The target was a DUF721 domain-containing protein from Cyanobacteriota. Its site was largely helical, with hydrophobic side chains lying among charged ones, and the binder was a 122-residue nanobody.

Target sequence: MNWFAQLTRLILDFYRENPVELRQLQGLKACRLSRRWGVLRIECRDRQVAETLLAAQDLLKEPISELRIAHQINILVNGVLISSLVVDPTKLTFS

Starting nanobody: EVQLVESGGGLVQAGGSLRLFCAASGFTVSDYIVAWLRQAPGKRREWVAMIMKDGSTFYADSVKDRFTISRDNAKNTVSLQMNSLKPEDTAIYFCAAMPGRRGFRSFRFQHWGQGTQVTVSS

Structure prediction before any mutation:
């Protein structure tokens, strides 16, 4: 679906000029994204990909929060929920 | 001083077209991520289209295939071609710019235009 590929590119492109941060999110390319009722669903290829995204969850949340794409991110493997992340619009910045 | 000034808004019948322009001064438009956002009466502001520094474009699902964002580096402008307009597209349209993550730790639209009204009559 064109929207899912667009969203993945959008998130990664926020970090294109910061290779350290960008590298932490590359696993997103091995995921399928969808969104319904304000929840962004990230279906990862395997558990290792899911764990790398969880380790980088603050980087994942920032563009979602700034664009108000979703208020919650669900990370799944084979349809099984691995983690549910809250996206808080009142905490939009990192130091 | 950094400024963004929108123009091209107006009244149009459903099915019609408009082209919005966003003129930037005080910075080079291609050094920023630039977006169009809109706010309809009684609704929250929503992003509509975005153009990245490398020219890649992104669209909200509601406007995909009807709107086209483009950048003219020679004129230092970003534009939004709006086709097949619907009454639901009626809103104030804002241009906004974000410097991206070049040494900054936050992703915020730092510069905003004043907005231009688009009204689509049925």
């Amino acid at each position: 679906m064109n929207w899912f590929a667009q969203l993945t590119r959008l998130i990664l492109d926020f970090y294109r000029e910061n290779p350290v941060e960008l590298r932490q999110l590359q696993g997103l390319k091995a995921c399928r994204l969808s969104r319904r009722w304000g929840v962004l669903r990230i279906e990862c290829r395997d558990r290792q990909v899911a764990e790398t995204l969880l380790a980088a969850q603050d980087l994942l949340k920032e563009p979602i929060s700034e664009l108000r794409i979703a208020h919650q991110i669900n990370i799944l493997v084979n349809g099984v929920l691995i983690s549910s992340l809250v996206v808080d619009p009142t905490k939009l910045t990192f130091s | 001083e950094v400024q963004l000034v929108e123009s091209g808004g107006g009244l149009v019948q459903a099915g019609g077209s408009l082209r919005l322009f966003c003129a930037a001064s005080g910075f080079t438009v291609s050094d920023y991520i630039v977006a169009w956002l809109r706010q309809a009466p009684g609704k929250r502001r929503e992003w509509v289209a975005m153009i990245m520094k490398d020219g890649s474009t992104f669209y909200a699902d509601s406007v995909k295939d009807r709107f086209t964002i483009s950048r003219d580096n020679a004129k230092n402008t970003v534009s939004l071609q709006m086709n097949s307009l619907k009454p639901e597209d009626t809103a104030i349209y804002f241009c906004a710019a974000m410097p991206g993550r070049r040494g900054f730790r936050s992703f915020r639209f730092q510069h905003w235009g004043q907005g231009t009204q688009v009204t689509v009559s049925s």

Residues were numbered sequentially along each chain, not by an antibody scheme. All structures and binding effects were computed rather than measured. Each mutant was made from, and compared with, the best nanobody so far, termed the reference.

## Mutant 1

When Met52Leu, Arg101Lys, Ser106Gly and Phe107Tyr were put into the binder, predicted affinity fell. In the reference, Met52 (CDR2) lay against target Leu10 and Asp13. In CDR3, Arg101 formed salt bridges with target Glu21 and Glu62, Ser106 grazed Glu62, and Phe107 contacted target Phe14, Tyr15, Glu62 and Glu66. The mutant could not be placed reliably, and no single change could be blamed.

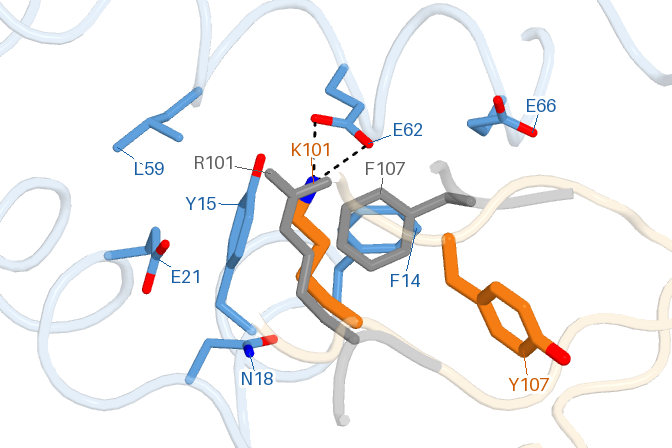
Phe107Tyr and Arg101Lys, with old side chains in gray, new ones in orange and target residues, including Phe14, Tyr15, Glu21 and Glu62, in blue. Throughout, dashed lines are the polar contacts of just the one model drawn; the text counts only contacts that most of the models share.

## Mutant 2

Modeling suggested that Ile33Thr, in CDR1, loosened binding. Ile33 had rested on target Phe14. The new binding mode was uncertain, but a smaller, more polar threonine probably covered that ring less well.

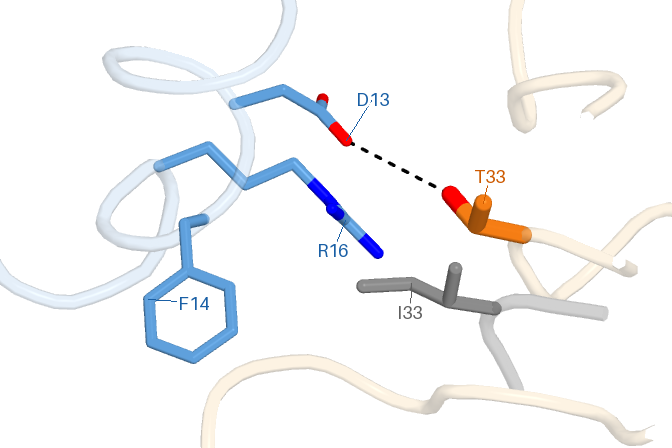
Ile33Thr with target Asp13, Phe14 and Arg16.

## Mutant 3

The mutant combining Phe58Glu, Tyr59Lys, Arg102His and Phe107Asn showed greatly reduced predicted binding. In CDR2, Phe58 had lain along target Gln6, Arg9 and Leu10, and Tyr59 had made a backbone hydrogen bond to Gln6. Arg102 had paired with target Glu17. No dependable complex emerged, although polar replacements for both phenylalanines plausibly sacrificed hydrophobic packing.

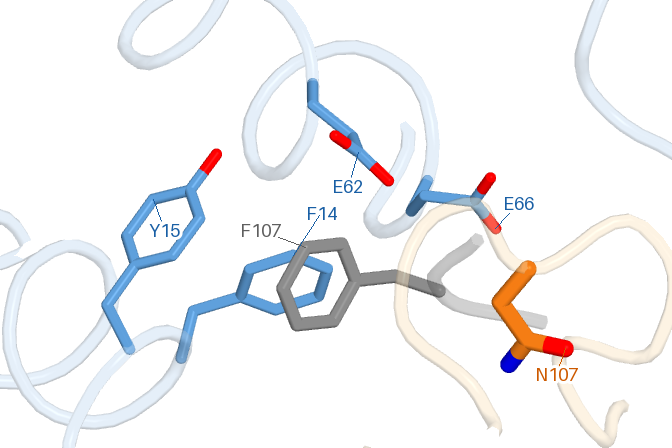
Phe107Asn with target Phe14, Tyr15, Glu62 and Glu66.

## Mutant 4

Computed binding with Phe58Glu and Arg101Lys worsened sharply, and the new contacts were unresolved. Glutamate may have been a poor neighbor for target Leu10, while lysine may not have spanned target Glu21 and Glu62 as arginine's broad guanidinium group had.

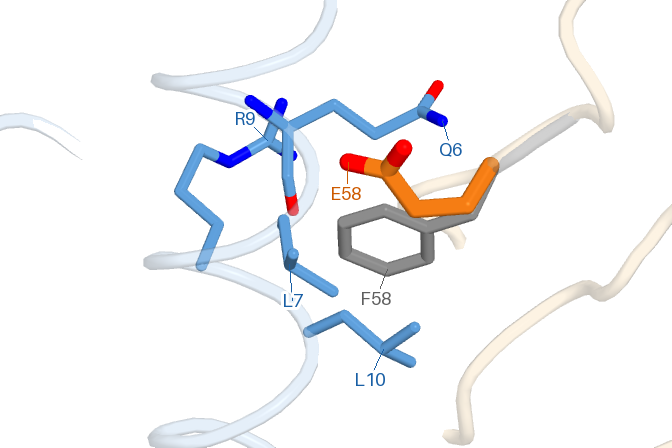
Phe58Glu, overlaid on the reference pose, with target Gln6, Leu7, Arg9 and Leu10.

## Mutant 5

Introduced together, Ile33Tyr, Arg102His, Phe107His and Arg108Thr compromised predicted affinity. They replaced side chains that had covered target Phe14 (Ile33 and Phe107), paired with target Glu17 (Arg102) and touched target Leu92 (Arg108). Without a trustworthy structure, the cause remained open.

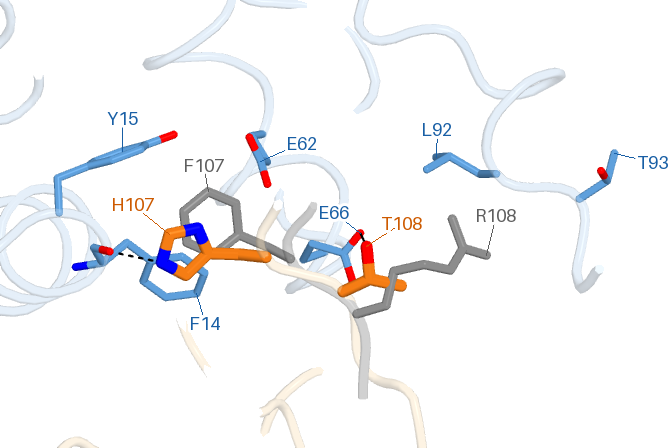
Phe107His and Arg108Thr with target Phe14, Tyr15, Glu62, Glu66 and Leu92.

## Mutant 6

With Asp54Thr and Phe107Leu in the binder, predicted affinity rose. Asp54 (CDR2) had formed a salt bridge with target Arg16 but sat near the like-charged Asp13; neutral Thr54 only brushed both. Leu107 kept contact with target Phe14, Tyr15 and Glu62 and exchanged Glu66 for Pro63, while framework Leu37 reached target Leu92. Relieved repulsion, a better aliphatic fit or both could have been responsible. This mutant became the reference.

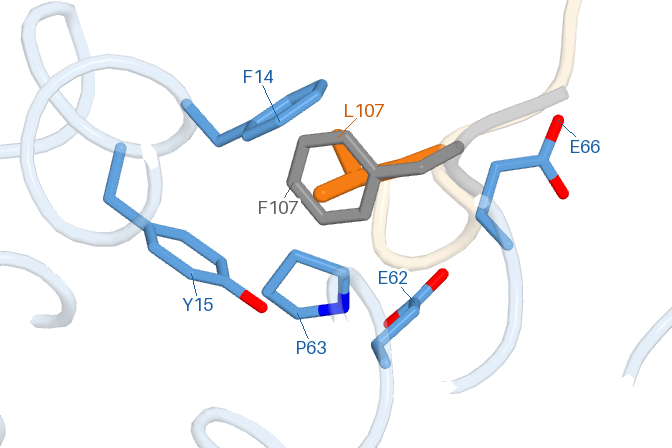
Phe107Leu with target Phe14, Tyr15, Glu62, Pro63 and Glu66.

## Mutant 7

The modeled complex suggested that Ser56Glu, in CDR2, loosened binding. Serine had made only marginal contact with target Arg9 and Asp13. Glutamate gained a salt bridge to Arg9 but brought its charge close to Asp13, a penalty that apparently outweighed the gain.

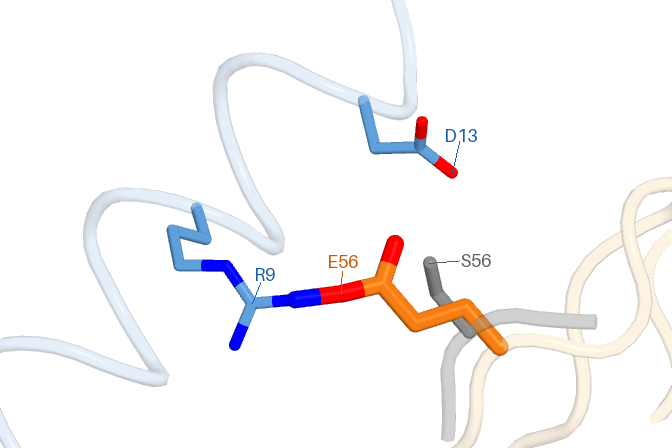
Ser56Glu with target Arg9 and Asp13.

## Mutant 8

The Arg102Ser mutant showed reduced predicted binding. This CDR3 arginine had only skimmed target Glu17 in the reference, and serine made no lasting contact. Longer-range attraction to the acidic surface may have been lost.

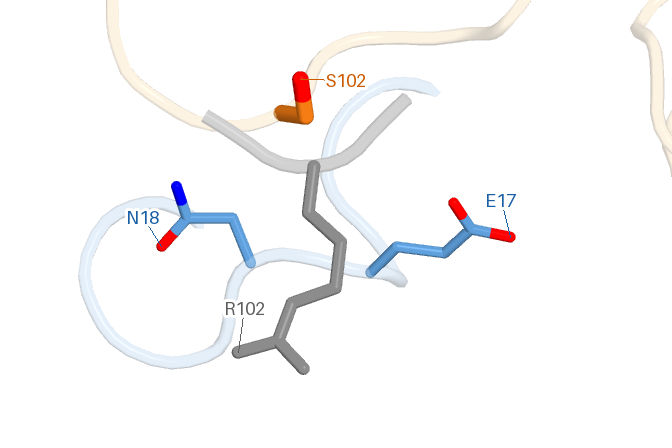
Arg102Ser with target Glu17 and Asn18.

## Mutant 9

Modeled binding with Met98Ser and Ser106Tyr, both in CDR3, worsened markedly, leaving no well-defined complex. Serine may have removed the cover that Met98 gave target Phe14, or tyrosine may have crowded target Glu62, which Ser106 had scarcely reached.

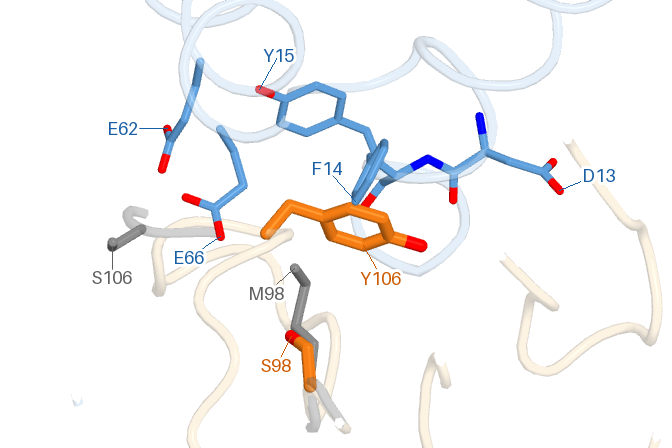
Ser106Tyr and Met98Ser, overlaid on the reference pose, with target Phe14, Tyr15, Glu62 and Glu66.

## Mutant 10

Introduced alone, Phe58Trp severely compromised predicted affinity. Phenylalanine had fitted against the target helix bearing Gln6, Arg9 and Leu10. The larger indole was probably too bulky there, although the mutant's geometry could not be established.

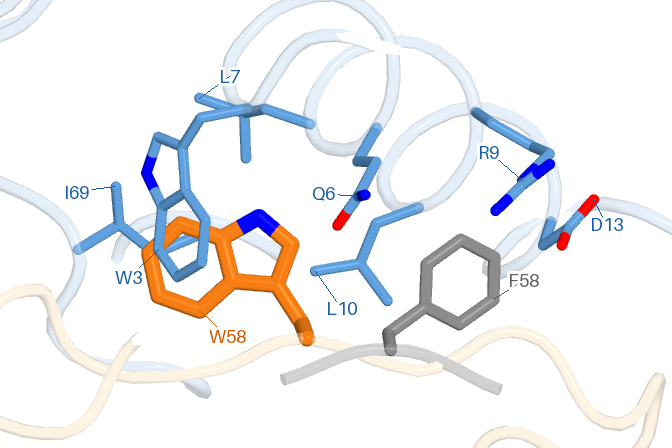
Phe58Trp with target residues including Gln6, Arg9, Leu10 and Ile69.

## Mutant 11

When Phe58Trp was combined with Leu107Lys, predicted affinity fell steeply, and no reliable placement was found. Lysine put a charge where leucine had met target Phe14 and Pro63, but its effect was unclear, since Phe58Trp alone had already caused a large loss.

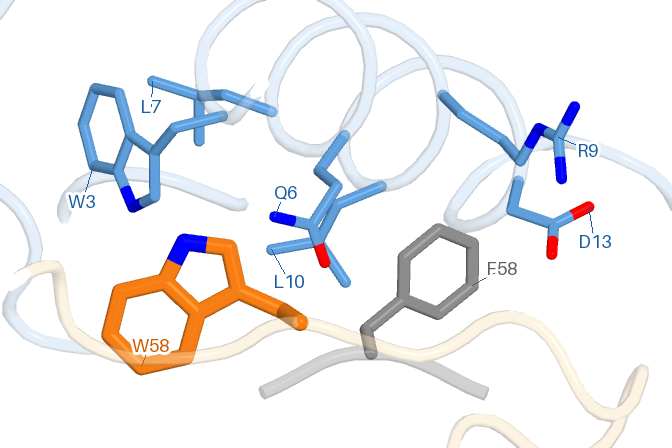
Phe58Trp with target residues including Gln6, Arg9, Leu10 and Asp13.

## Mutant 12

The modeled complex suggested that Phe104Gly, in CDR3, tightened binding greatly. Phenylalanine had hardly reached target Glu21, and glycine made no persistent contact. Elsewhere, binder Met52 gained target Phe14 and binder Arg108 gained target Glu66, while framework Leu37 and Arg44 lost target Leu92 and Arg68, respectively. The local contacts did not explain the improvement; glycine may have let the loop settle differently. This mutant became the reference.

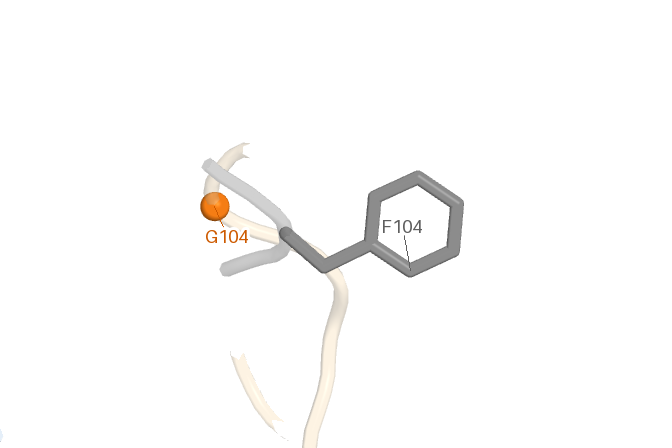
Phe104Gly, with no target residue near enough to be drawn.

## Mutant 13

The mutant carrying Ile33Met, Tyr59Asn, Met98Asp and Leu107Phe showed much weaker predicted binding. Ile33, Met98 and Leu107 had all bordered target Phe14, and Tyr59 had made backbone hydrogen bonds to target Trp3 and Gln6. Aspartate beside the Phe14 ring was a plausible liability, but it was not tested alone and the new arrangement was indeterminate.

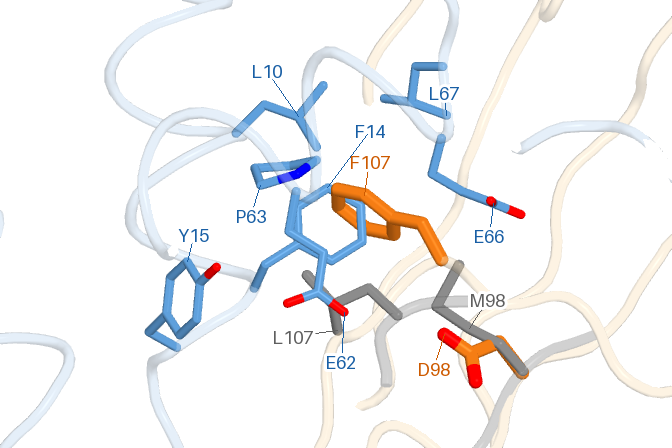
Leu107Phe and Met98Asp, overlaid on the reference pose, with target Phe14, Tyr15, Glu62 and Pro63.

## Mutant 14

Predicted binding with Arg108Trp, in CDR3, worsened. Arginine had leaned on target Glu66. Tryptophan also reached target Phe14, Pro63, Leu67 and Thr93 and hydrogen-bonded to Glu62. Despite further gains elsewhere, binder Met50, Met52 and Arg101 lost packing against target Phe14, Leu10 and Glu21, respectively. Disturbed neighbors, or the missing positive charge, may have outweighed the added contacts.

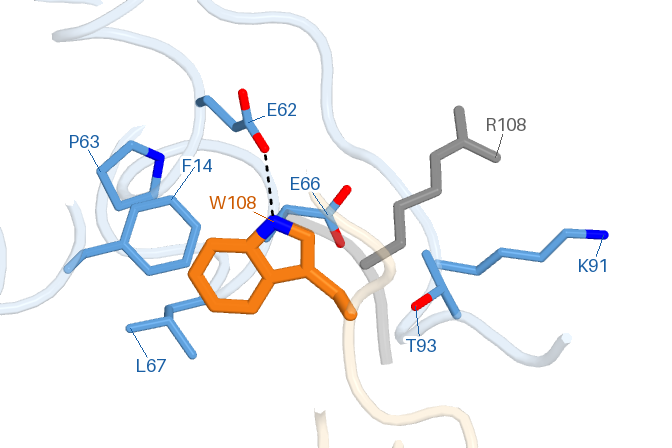
Arg108Trp with target Phe14, Glu62, Pro63, Glu66, Leu67 and Thr93.

## Mutant 15

Introduced into the binder, Arg101Gly gave a far lower computed affinity. Packing on target Tyr15 and the salt bridges to Glu21 and Glu62 disappeared, and binder Leu107 lost target Pro63. A new main-chain hydrogen bond with target Phe14 evidently could not compensate.

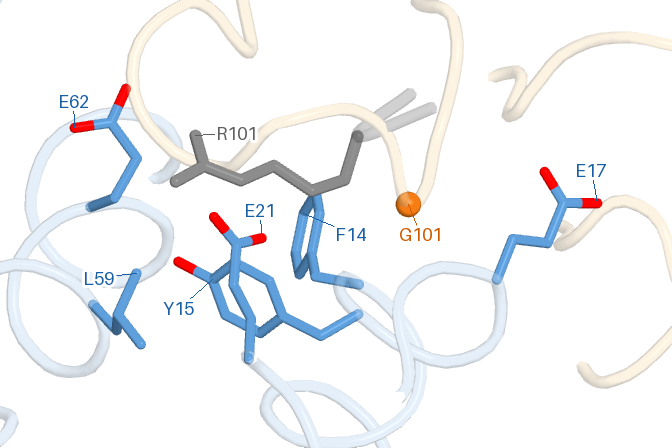
Arg101Gly with target Phe14, Tyr15, Glu21 and Glu62.

## Mutant 16

When Met52Val, Tyr59Ser, Arg101Asn and Arg102Tyr were introduced, predicted affinity dropped sharply, with no credible binding mode. Valine shortened a side chain that had spanned target Leu10, Asp13 and Phe14, and removing both arginines probably weakened attraction to target Glu17, Glu21 and Glu62. The individual effects could not be separated.

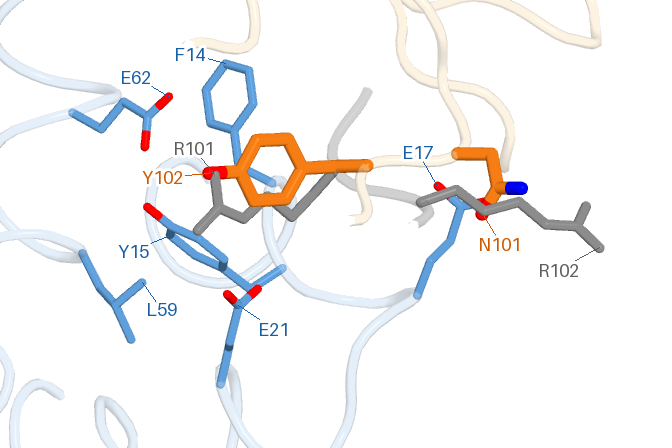
Arg101Asn and Arg102Tyr, overlaid on the reference pose, with target Tyr15, Glu17, Glu21 and Glu62.

## Mutant 17

The modeled complex suggested that Lys53Arg, Phe58Tyr, Arg102Lys and Ser106Thr together tightened binding. Tyr58 preserved the ring's contacts with target Gln6, Arg9 and Leu10 and added a hydrogen bond to Asp13. Arg53 (CDR2) retained the salt bridge to target Glu17, while Lys102 and Thr106 stayed peripheral. Binder Met52 and Arg101 lost packing against target Leu10 and Glu21, respectively. The tyrosine hydroxyl offered one explanation, but no mutant isolated it. All four changes were kept.

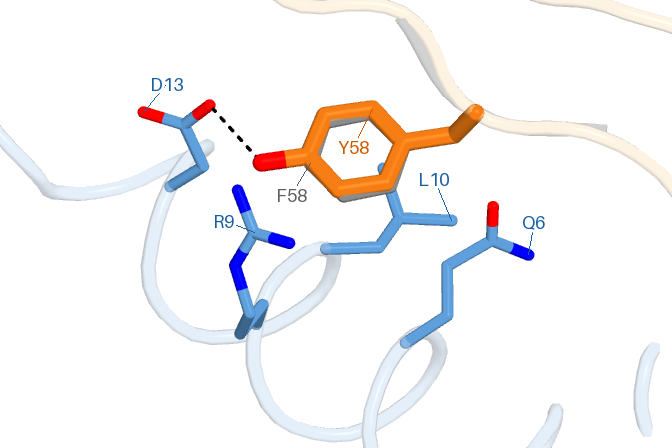
Phe58Tyr with target Gln6, Arg9, Leu10 and Asp13.

## Design and target preferences

Mutant 17 was the best design overall and was predicted to bind far better than the start. It carried Lys53Arg, Asp54Thr, Phe58Tyr, Arg102Lys, Phe104Gly, Ser106Thr and Phe107Leu.

Final nanobody: EVQLVESGGGLVQAGGSLRLFCAASGFTVSDYIVAWLRQAPGKRREWVAMIMRTGSTYYADSVKDRFTISRDNAKNTVSLQMNSLKPEDTAIYFCAAMPGRKGGRTLRFQHWGQGTQVTVSS

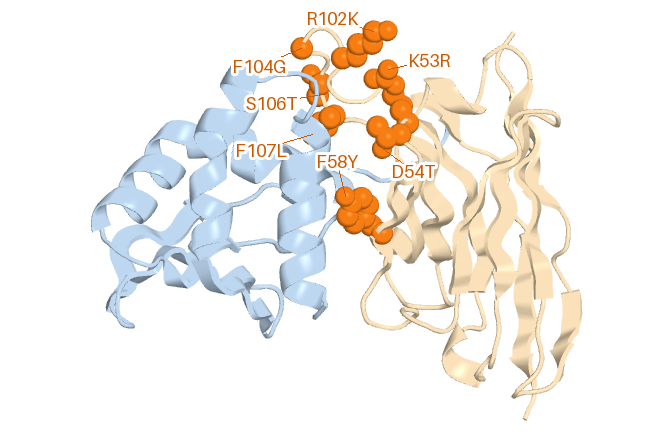
The final complex, with the target in pale blue, the binder in pale orange and side chains differing from the start as orange spheres.

The predictions favored a hydrophobic cluster around target Phe14, supplied by binder Ile33, Met50, Met52, Met98 and Leu107. Binder Trp47, Phe109 and Trp112, never varied, extended the interface over target Leu10, Leu67 and Leu92. The target's glutamates called for positive charge on the binder: above all arginine at 101, along with arginine or lysine at 53 and 102. Binder position 58 suited a single aromatic ring, and 104 favored glycine over phenylalanine.

The predictions argued against acidic side chains near target Asp13, small polar replacements around target Phe14, tryptophan at binder positions 58 or 108, and loss of positive charge from CDR3. Extra contacts did not help when they brought like charges together or came at the expense of well-placed neighbors and a complementary charge.